# Substitutions in a minibinder against an archaeal HEPN domain-containing protein

Our target was a HEPN domain-containing protein from Archaea.

Target sequence: MNVDELFEKGLLKKVVPSKERAKKSLKVARKYLDEAETILNVRAYNAAVMSAYASVFHSARAILFVDGVGERSHYAVGRYLSEKHADLGTKWINAFHLYRRLRHATAYGLDTTVEKEDAEKAIVFARGFLEKVGNYLKMGS

Starting binder: NSLIIRLLRRVLRYFFQGDERKLEITLNRANSVLMDYLESNSDDDDDEGGLTPEDRDKLLRLFISFASAYAMDDSKALKKSAKRLKKFLDSL

Predicted starting complex, target first:
């Protein structure tokens, strides 16, 4: 599904572009990242993955705020990045898609087991992604 | 037998051979194929001889470790995740 189709289906919508909201989104991403580390320390690995992914999502959302794009689905965010922001790095966008799937499996999967290493790596990725997006938008994090 | 398993074995082959160009191309394809595989209803009978739900979830977690280390240029984590993914694929 391309970006034009996402707008047509209402999975993306136009909003007022806002660099200020983008900066706030990066701050929310930092908050979730810090919380994920706290959650990891109490060995709540599912919850740590969920919080790490929230950081990843809000980092990506900052890019949408700069462009004046509102999202209605996490899938649409990933597709928007792939088509409109390939310069962020295909490797990073691919990993975003994978962590979106891990979050879904962690939240809803009946047979999913999240181990300590999964949570640790999710947090490492979330930190790297926040830094990558901050640099990409020239906002510093 | 499945396409995703064959692609992942090729990803690891190119990684251990040091073929960075083929690694990148094959890894991008494996990412797309895995996303399609996981997005399909995993109760689909068309996946005969395929992975159990438990193995699918483990494959996802192991592939994420490799793909994220690759995105971050973390060569120590990449080597470690490659070995773990290889061990899992060999057990299939």
């Amino acid at each position: 599904m391309n970006v034009d189709e996402l707008f047509e289906k209402g999975l993306l919508k136009k909003v007022v572009p806002s660099k200020e909201r983008a900066k706030k989104s990066l701050k929310v991403a930092r908050k979730y990242l810090d919380e994920a580390e706290t959650i990891l320390n109490v060995r709540a690995y599912n919850a740590a993955v969920m919080s790490a992914y929230a950081s990843v999502f809000h980092s990506a959302r900052a890019i949408l705020f700069v462009d004046g794009v509102g999202e209605r689905s996490h899938y649409a965010v990933g597709r928007y990045l792939s088509e409109k922001h390939a310069d962020l790095g295909t490797k990073w966008i691919n990993a975003f898609h994978l962590y979106r799937r891990l979050r879904h499996a962690t939240a809803y999967g009946l047979d999913t087991t999240v181990e300590k290493e999964d949570a640790e790596k999710a947090i490492v990725f979330a930190r790297g992604f926040l830094e990558k997006v901050g640099n990409y938008l020239k906002m510093g994090s | 037998n499945s396409l995703i398993i064959r692609l992942l074995r090729r990803v690891l082959r190119y990684f251990f051979q040091g073929d960075e160009r083929k690694l990148e191309i094959t890894l991008n394809r494996a990412n797309s194929v895995l996303m399609d595989y996981l997005e399909s209803n995993s109760d689909d009978d068309d996946d005969e001889g395929g992975l159990t739900p438990e193995d699918r979830d483990k494959l996802l977690r192991l592939f994420i470790s490799f793909a994220s280390a690759y995105a971050m240029d973390d060569s120590k984590a990449l080597k470690k995740s490659a070995k773990r993914l290889k061990k899992f694929l060999d057990s299939l």

Every structure and binding outcome you will meet here was computed rather than measured.

## Contacts along helices 2 and 3

Trial 1 was R61N+S65K, and predicted affinity went sharply down. On the binder's helix 3, R61 had formed a salt bridge with target D118 and a hydrogen bond to the backbone of target T113, while S65 hydrogen-bonded to target K121. The variant had no reliable pose. Asparagine lacks arginine's reach and charge, and a lysine would face another lysine, so either could have been responsible.

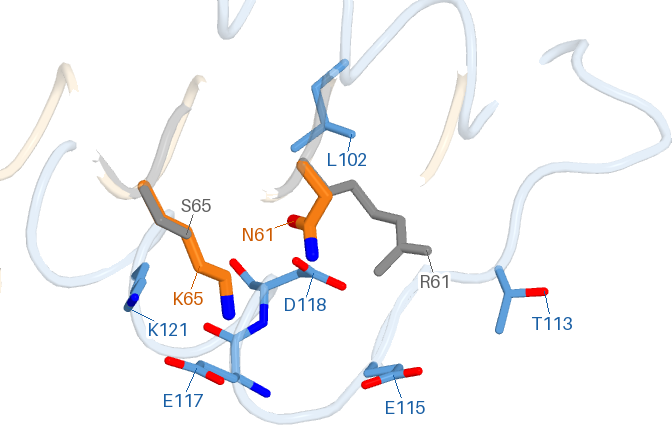
R61N+S65K overlaid on the earlier pose near target T113, D118 and K121, with old side chains gray, new ones orange and target residues blue. Each close-up shows one of several predicted models, with close polar atoms joined by dashes; some don't hold up in repeat predictions, and the text doesn't count them.

Trial 2, N31D+Y70R, greatly weakened predicted binding relative to the baseline, still our starting design. Binder N31, on helix 2, had rested against target N94 and L98, and Y70, on helix 3, against target K91. No convincing complex emerged. A charge beside leucine and an arginine beside lysine were both plausible liabilities.

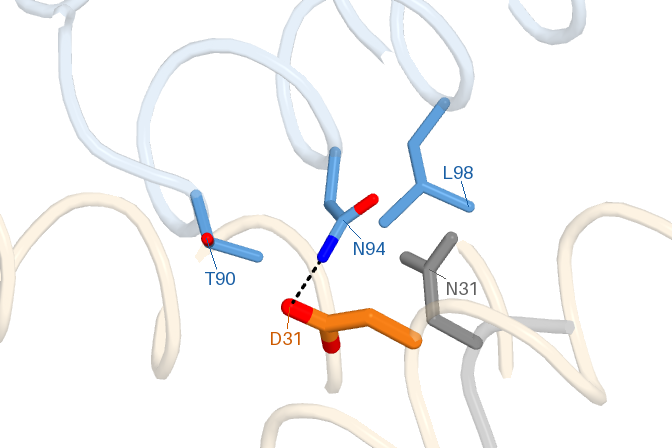
N31D with target T90, N94 and L98.

In trial 3, L38D rendered the binder far less potent in the prediction. L38, on helix 2, had hydrogen-bonded to target R101 through its backbone. Aspartate has that same backbone, and the variant could not be placed with confidence, so the contacts left the loss unexplained.

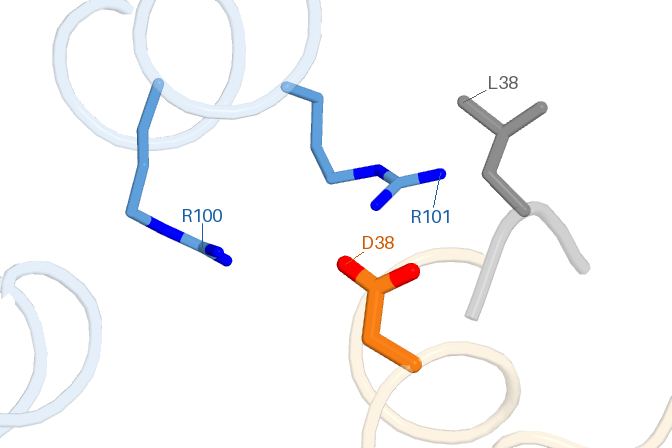
L38D overlaid on the earlier pose beside target R100 and R101.

With trial 4, S42E+D57N, predicted affinity rose sharply, and this became the baseline. In a binder loop, S42 had made no steady contact, whereas E42 formed a salt bridge with target R101 and a hydrogen bond to target H104. On helix 3, D57 had hydrogen-bonded to target T112, while N57 only grazed target A105, D111 and T113. The new bridge might have helped, as might removing a negative charge near D111. This trial could not separate them.

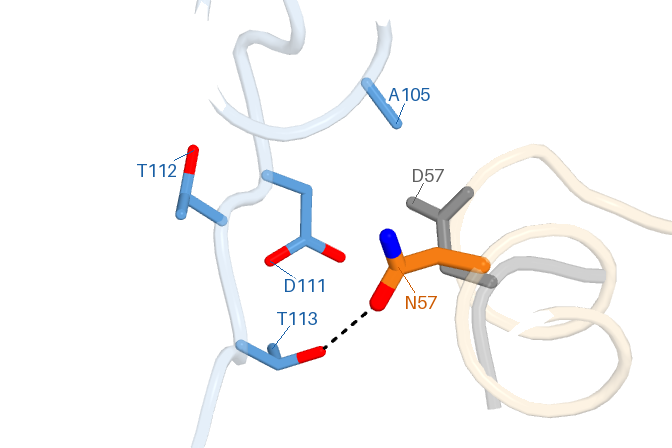
D57N with target A105, D111, T112 and T113.

Trial 5, N31S+E54R, left predicted binding essentially unchanged, so we kept the baseline. Serine lay against target N94 as asparagine had. Position 54, on helix 3, only brushed target D111 with either charge, which probably explained why reversing it achieved so little.

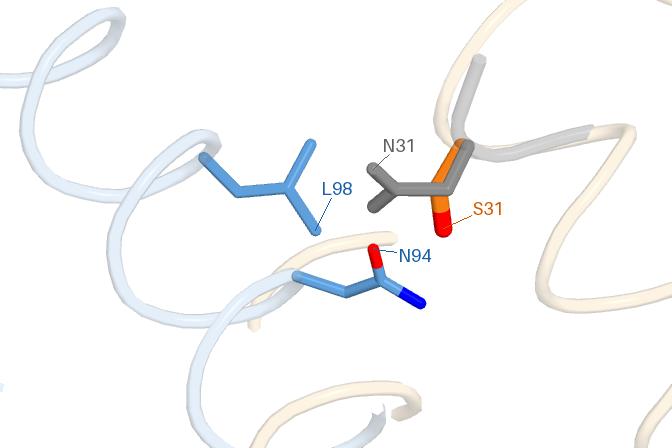
N31S with target N94 and L98.

## The hydrophobic center and its rim

Trial 6, I64H, made the binder a much less potent partner in the model. I64, on helix 3, had nestled against target L98, Y99 and L102. The histidine variant gave no trustworthy pose, suggesting that a polar ring fitted this greasy patch poorly.

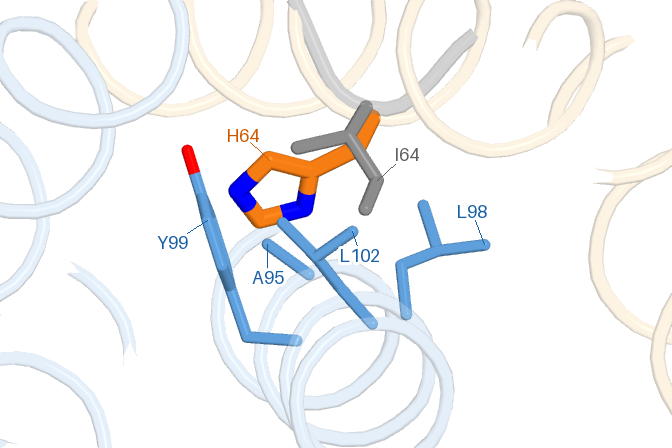
I64H overlaid on the earlier pose near target L98, Y99 and L102.

For trial 7, E39R+Y70K, predicted affinity fell steeply. Binder E39, on helix 2, had formed a salt bridge with target R100, and Y70 had leaned on target K91. Both substitutions put a positive charge near another, so repulsion was a reasonable guess, though we had no dependable complex to inspect.

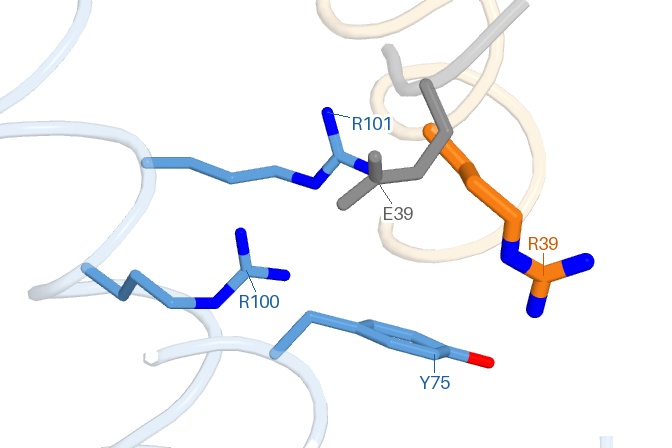
E39R with target Y75, R100 and R101.

Trial 8, M35D+M72Q, left computed binding much weaker than the baseline's. M35, on helix 2, had covered target H97, L98 and R101. Aspartate bridged to R100 and R101 but gave up H97 and L98. On helix 3, M72 had touched target W92, V124 and F125, and glutamine kept only W92. The binder also lost E39's bridge and S68's contact with target F125. Notice the trade: the new salt bridges apparently could not pay for what was lost.

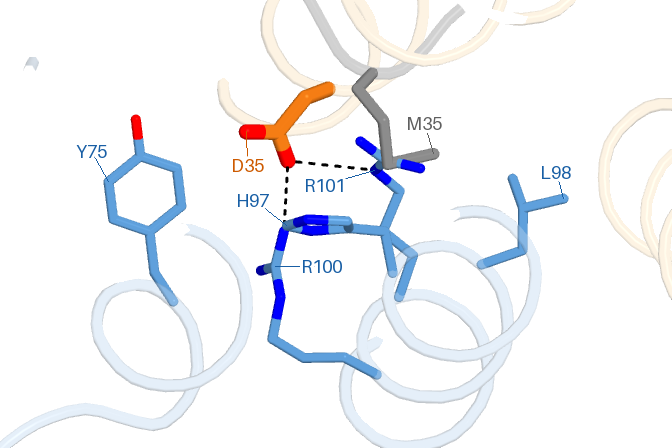
M35D with target H97, L98, R100 and R101.

In trial 9, M35S+I64V reduced the binder's predicted potency. Serine kept only target H97, while valine still reached target L98, Y99 and L102. Binder L34 and S68 gained contacts with target R101 and Y99, respectively, without making up the difference. Position 35 was the likelier culprit, although a smaller valine might also have packed less snugly.

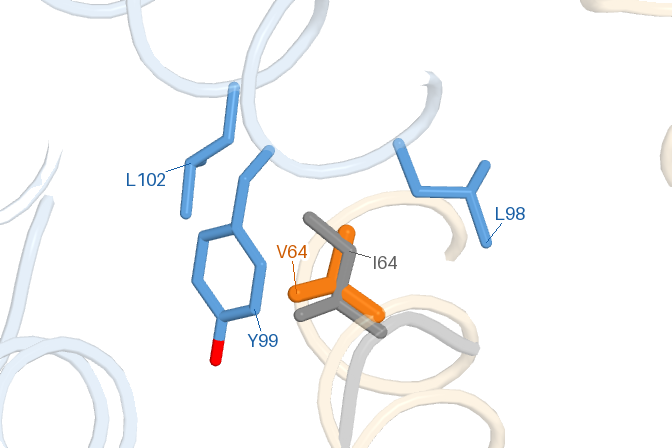
I64V with target L98, Y99 and L102.

## Around the target's arginines and W92

Trial 10, L38D+E39M, sent predicted affinity far down. Binder L38 had lain against target R101. D38 kept that contact, bridged to R100 and R101, and hydrogen-bonded to target H97. But M39 exchanged the R100 bridge for contacts with target M1 and Y75, and binder M35 moved from R101 to target Y75 and R79. Helix 2 seemed to have shifted, and again extra salt bridges did not ensure a better result.

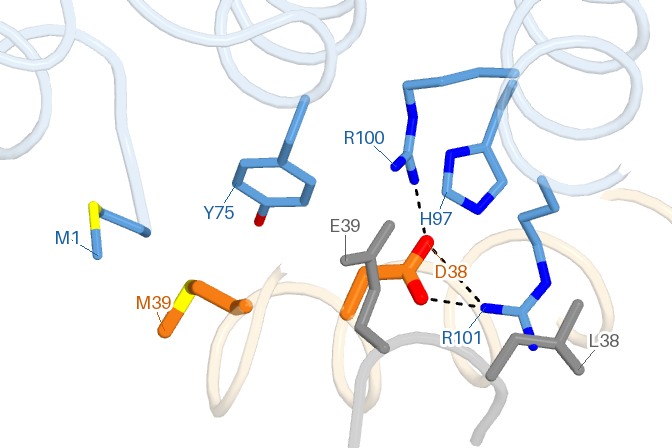
L38D+E39M with the old binder overlaid on the new pose, near target M1, Y75, H97, R100 and R101.

Trial 11, N31L+R61N, severely weakened predicted binding against the baseline. Binder N31 had touched target N94, and R61 had engaged target L102, T113 and D118. No credible pose remained. R61N had now appeared in two large losses, making it a suspect, though never on its own.

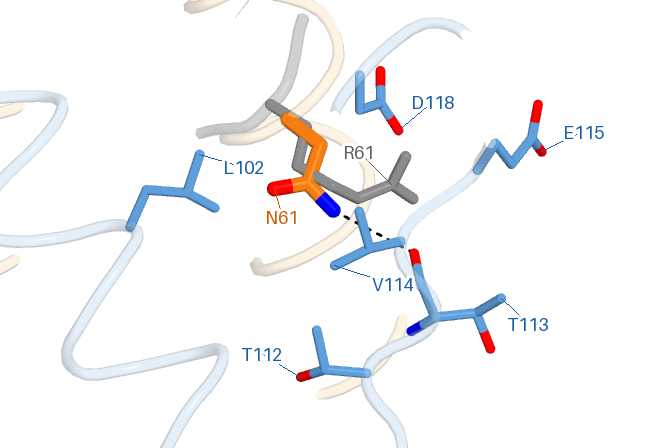
R61N with target L102, T113, E115 and D118.

In trial 12, L38E+M72L made the binder neither more nor less potent by prediction, and the baseline stayed. E38 bridged to target R100 and R101 and touched target Y75. L72 kept target W92 and V124 but not F125. Elsewhere, binder E24 gained a hydrogen bond to target T90, while binder E39 and D73 lost their bridges to target R100 and K91. Gains and losses may have cancelled.

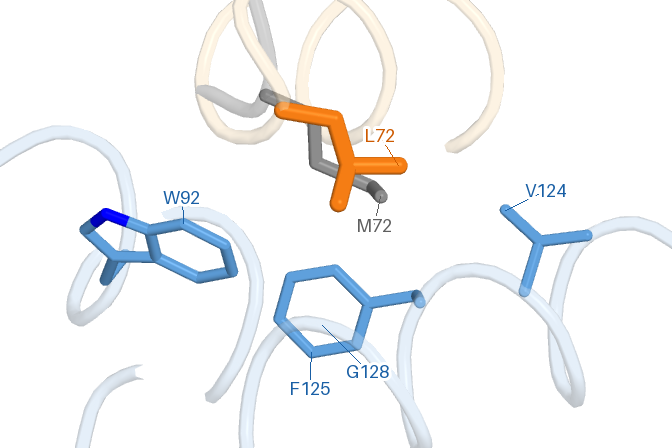
M72L with target W92, V124, F125 and G128.

Trial 13 was E39Y, and predicted affinity dropped heavily. Tyrosine could not replace the glutamate's salt bridge with target R100, and the model found no secure pose. Yet trial 12 had lost that bridge at no net cost. Perhaps E38 had stood in, or perhaps having an acid nearby mattered more than one particular pairing.

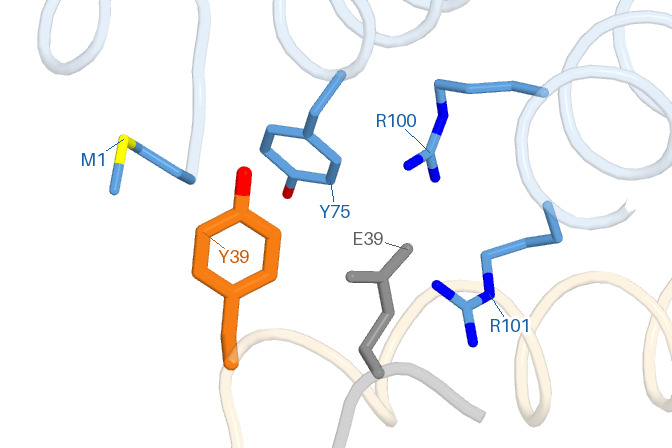
E39Y overlaid on the earlier pose near target Y75, R100 and R101.

Trial 14, E42A, left computed binding about level with the baseline, which kept E42. Alanine gave up both the bridge to target R101 and the hydrogen bond to target H104. Think back to trial 4: if those contacts were dispensable, D57N had probably supplied most of that gain.

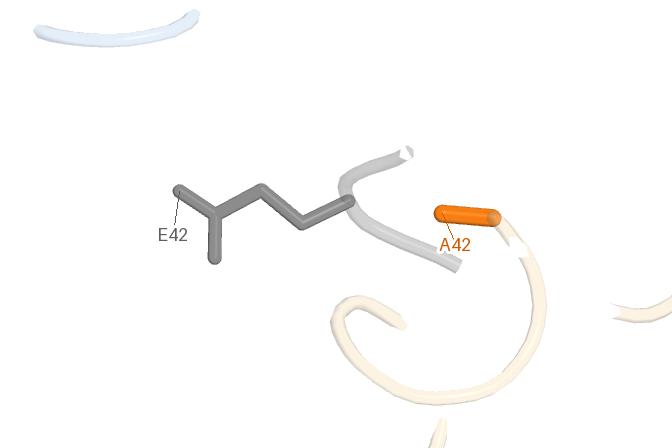
E42A, with the old binder overlaid on the new pose.

## The surface from target K91 to R101

In trial 15, N31D+A71Q left the binder with far lower predicted potency. Binder N31 had touched target N94, and A71, on helix 3, had sat against target K91 and W92. The variant had no well-defined pose. Glutamine may have crowded the alanine's space, but N31D had also featured in trial 2, so the blame stayed unassigned.

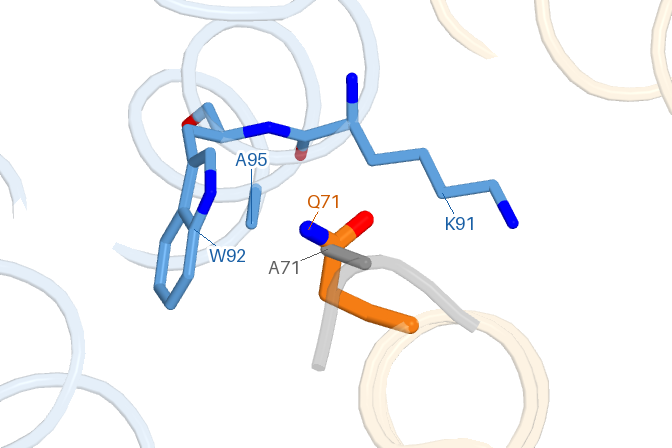
A71Q with target K91, W92 and A95.

Trial 16 was M72L alone. Predicted affinity went up, giving us a new baseline. Leucine held target W92 and V124 while losing F125 in this model, and binder S68 gained a contact with target Y99. A less flexible hydrophobic side chain may have seated helix 3 better. In hindsight, L38E had probably offset this benefit in trial 12.

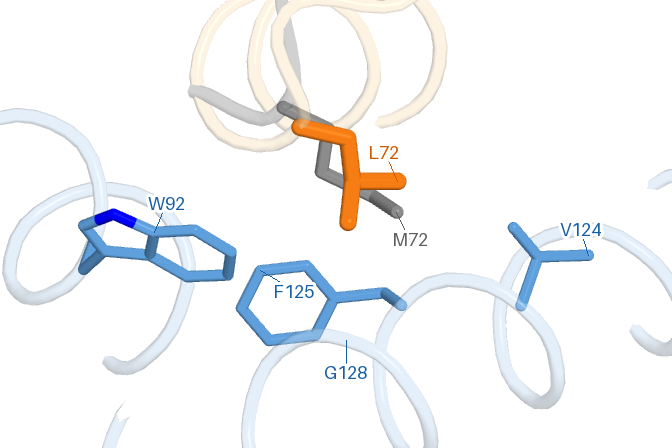
M72L with target W92, V124, F125 and G128.

Trial 17, N31T+M35L, improved predicted binding relative to that baseline, and both substitutions were kept. Threonine preserved the asparagine's contacts with target N94 and L98. Leucine retained target L98 and R101 and added H97, which methionine had also touched in earlier models. A closer nonpolar fit around L98 was plausible, but neither substitution could claim the credit alone.

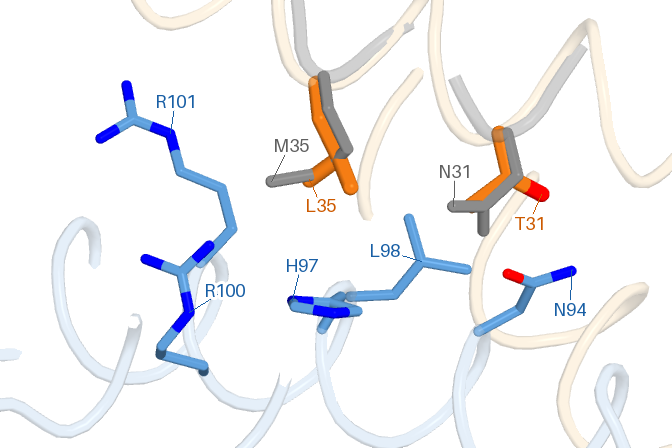
N31T+M35L with target N94, H97, L98 and R101.

## What this target wants from a binder

The best design carried N31T+M35L+S42E+D57N+M72L and was predicted to bind far better than the start, with a confidently modelled interface.

Its sequence: NSLIIRLLRRVLRYFFQGDERKLEITLNRATSVLLDYLESNEDDDDDEGGLTPEDRNKLLRLFISFASAYALDDSKALKKSAKRLKKFLDSL

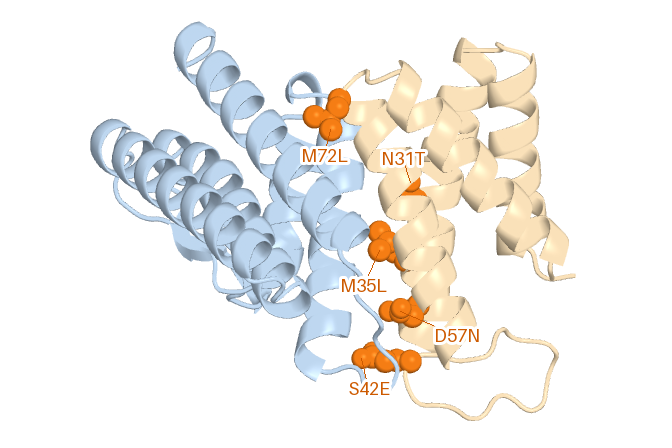
The whole final complex, with the target pale blue, the binder pale orange and side chains that differ from the start as orange spheres.

So what should you take away? The predictions favored a hydrophobic center, with binder L35, L60, F63 and I64 over target L98, Y99 and L102, although L60 and F63 were never varied. They favored leucine at binder position 72, which touched target W92, V124 and F125 in the final model. A small, neutral side chain suited position 31, and Y70 and A71 looked safest left against target K91.

Around that center, the predictions favored neutral N57 by the target's D111–T113 loop, R61 reaching target E115 and D118, S65 by target K121, and L38 against target R101. They also favored keeping E39, even though its bridge was absent from the final model. Positions 42 and 54 seemed tolerant.

The substitutions to avoid were histidine at 64, aspartate at 38 and tyrosine at 39. On the weaker evidence of paired substitutions, so were polar residues at 35 and 72, aspartate at 31, asparagine at 61 and positive charges facing the target's lysines and arginines. Above all, the predictions favored preserving nonpolar packing over trading it for another salt bridge.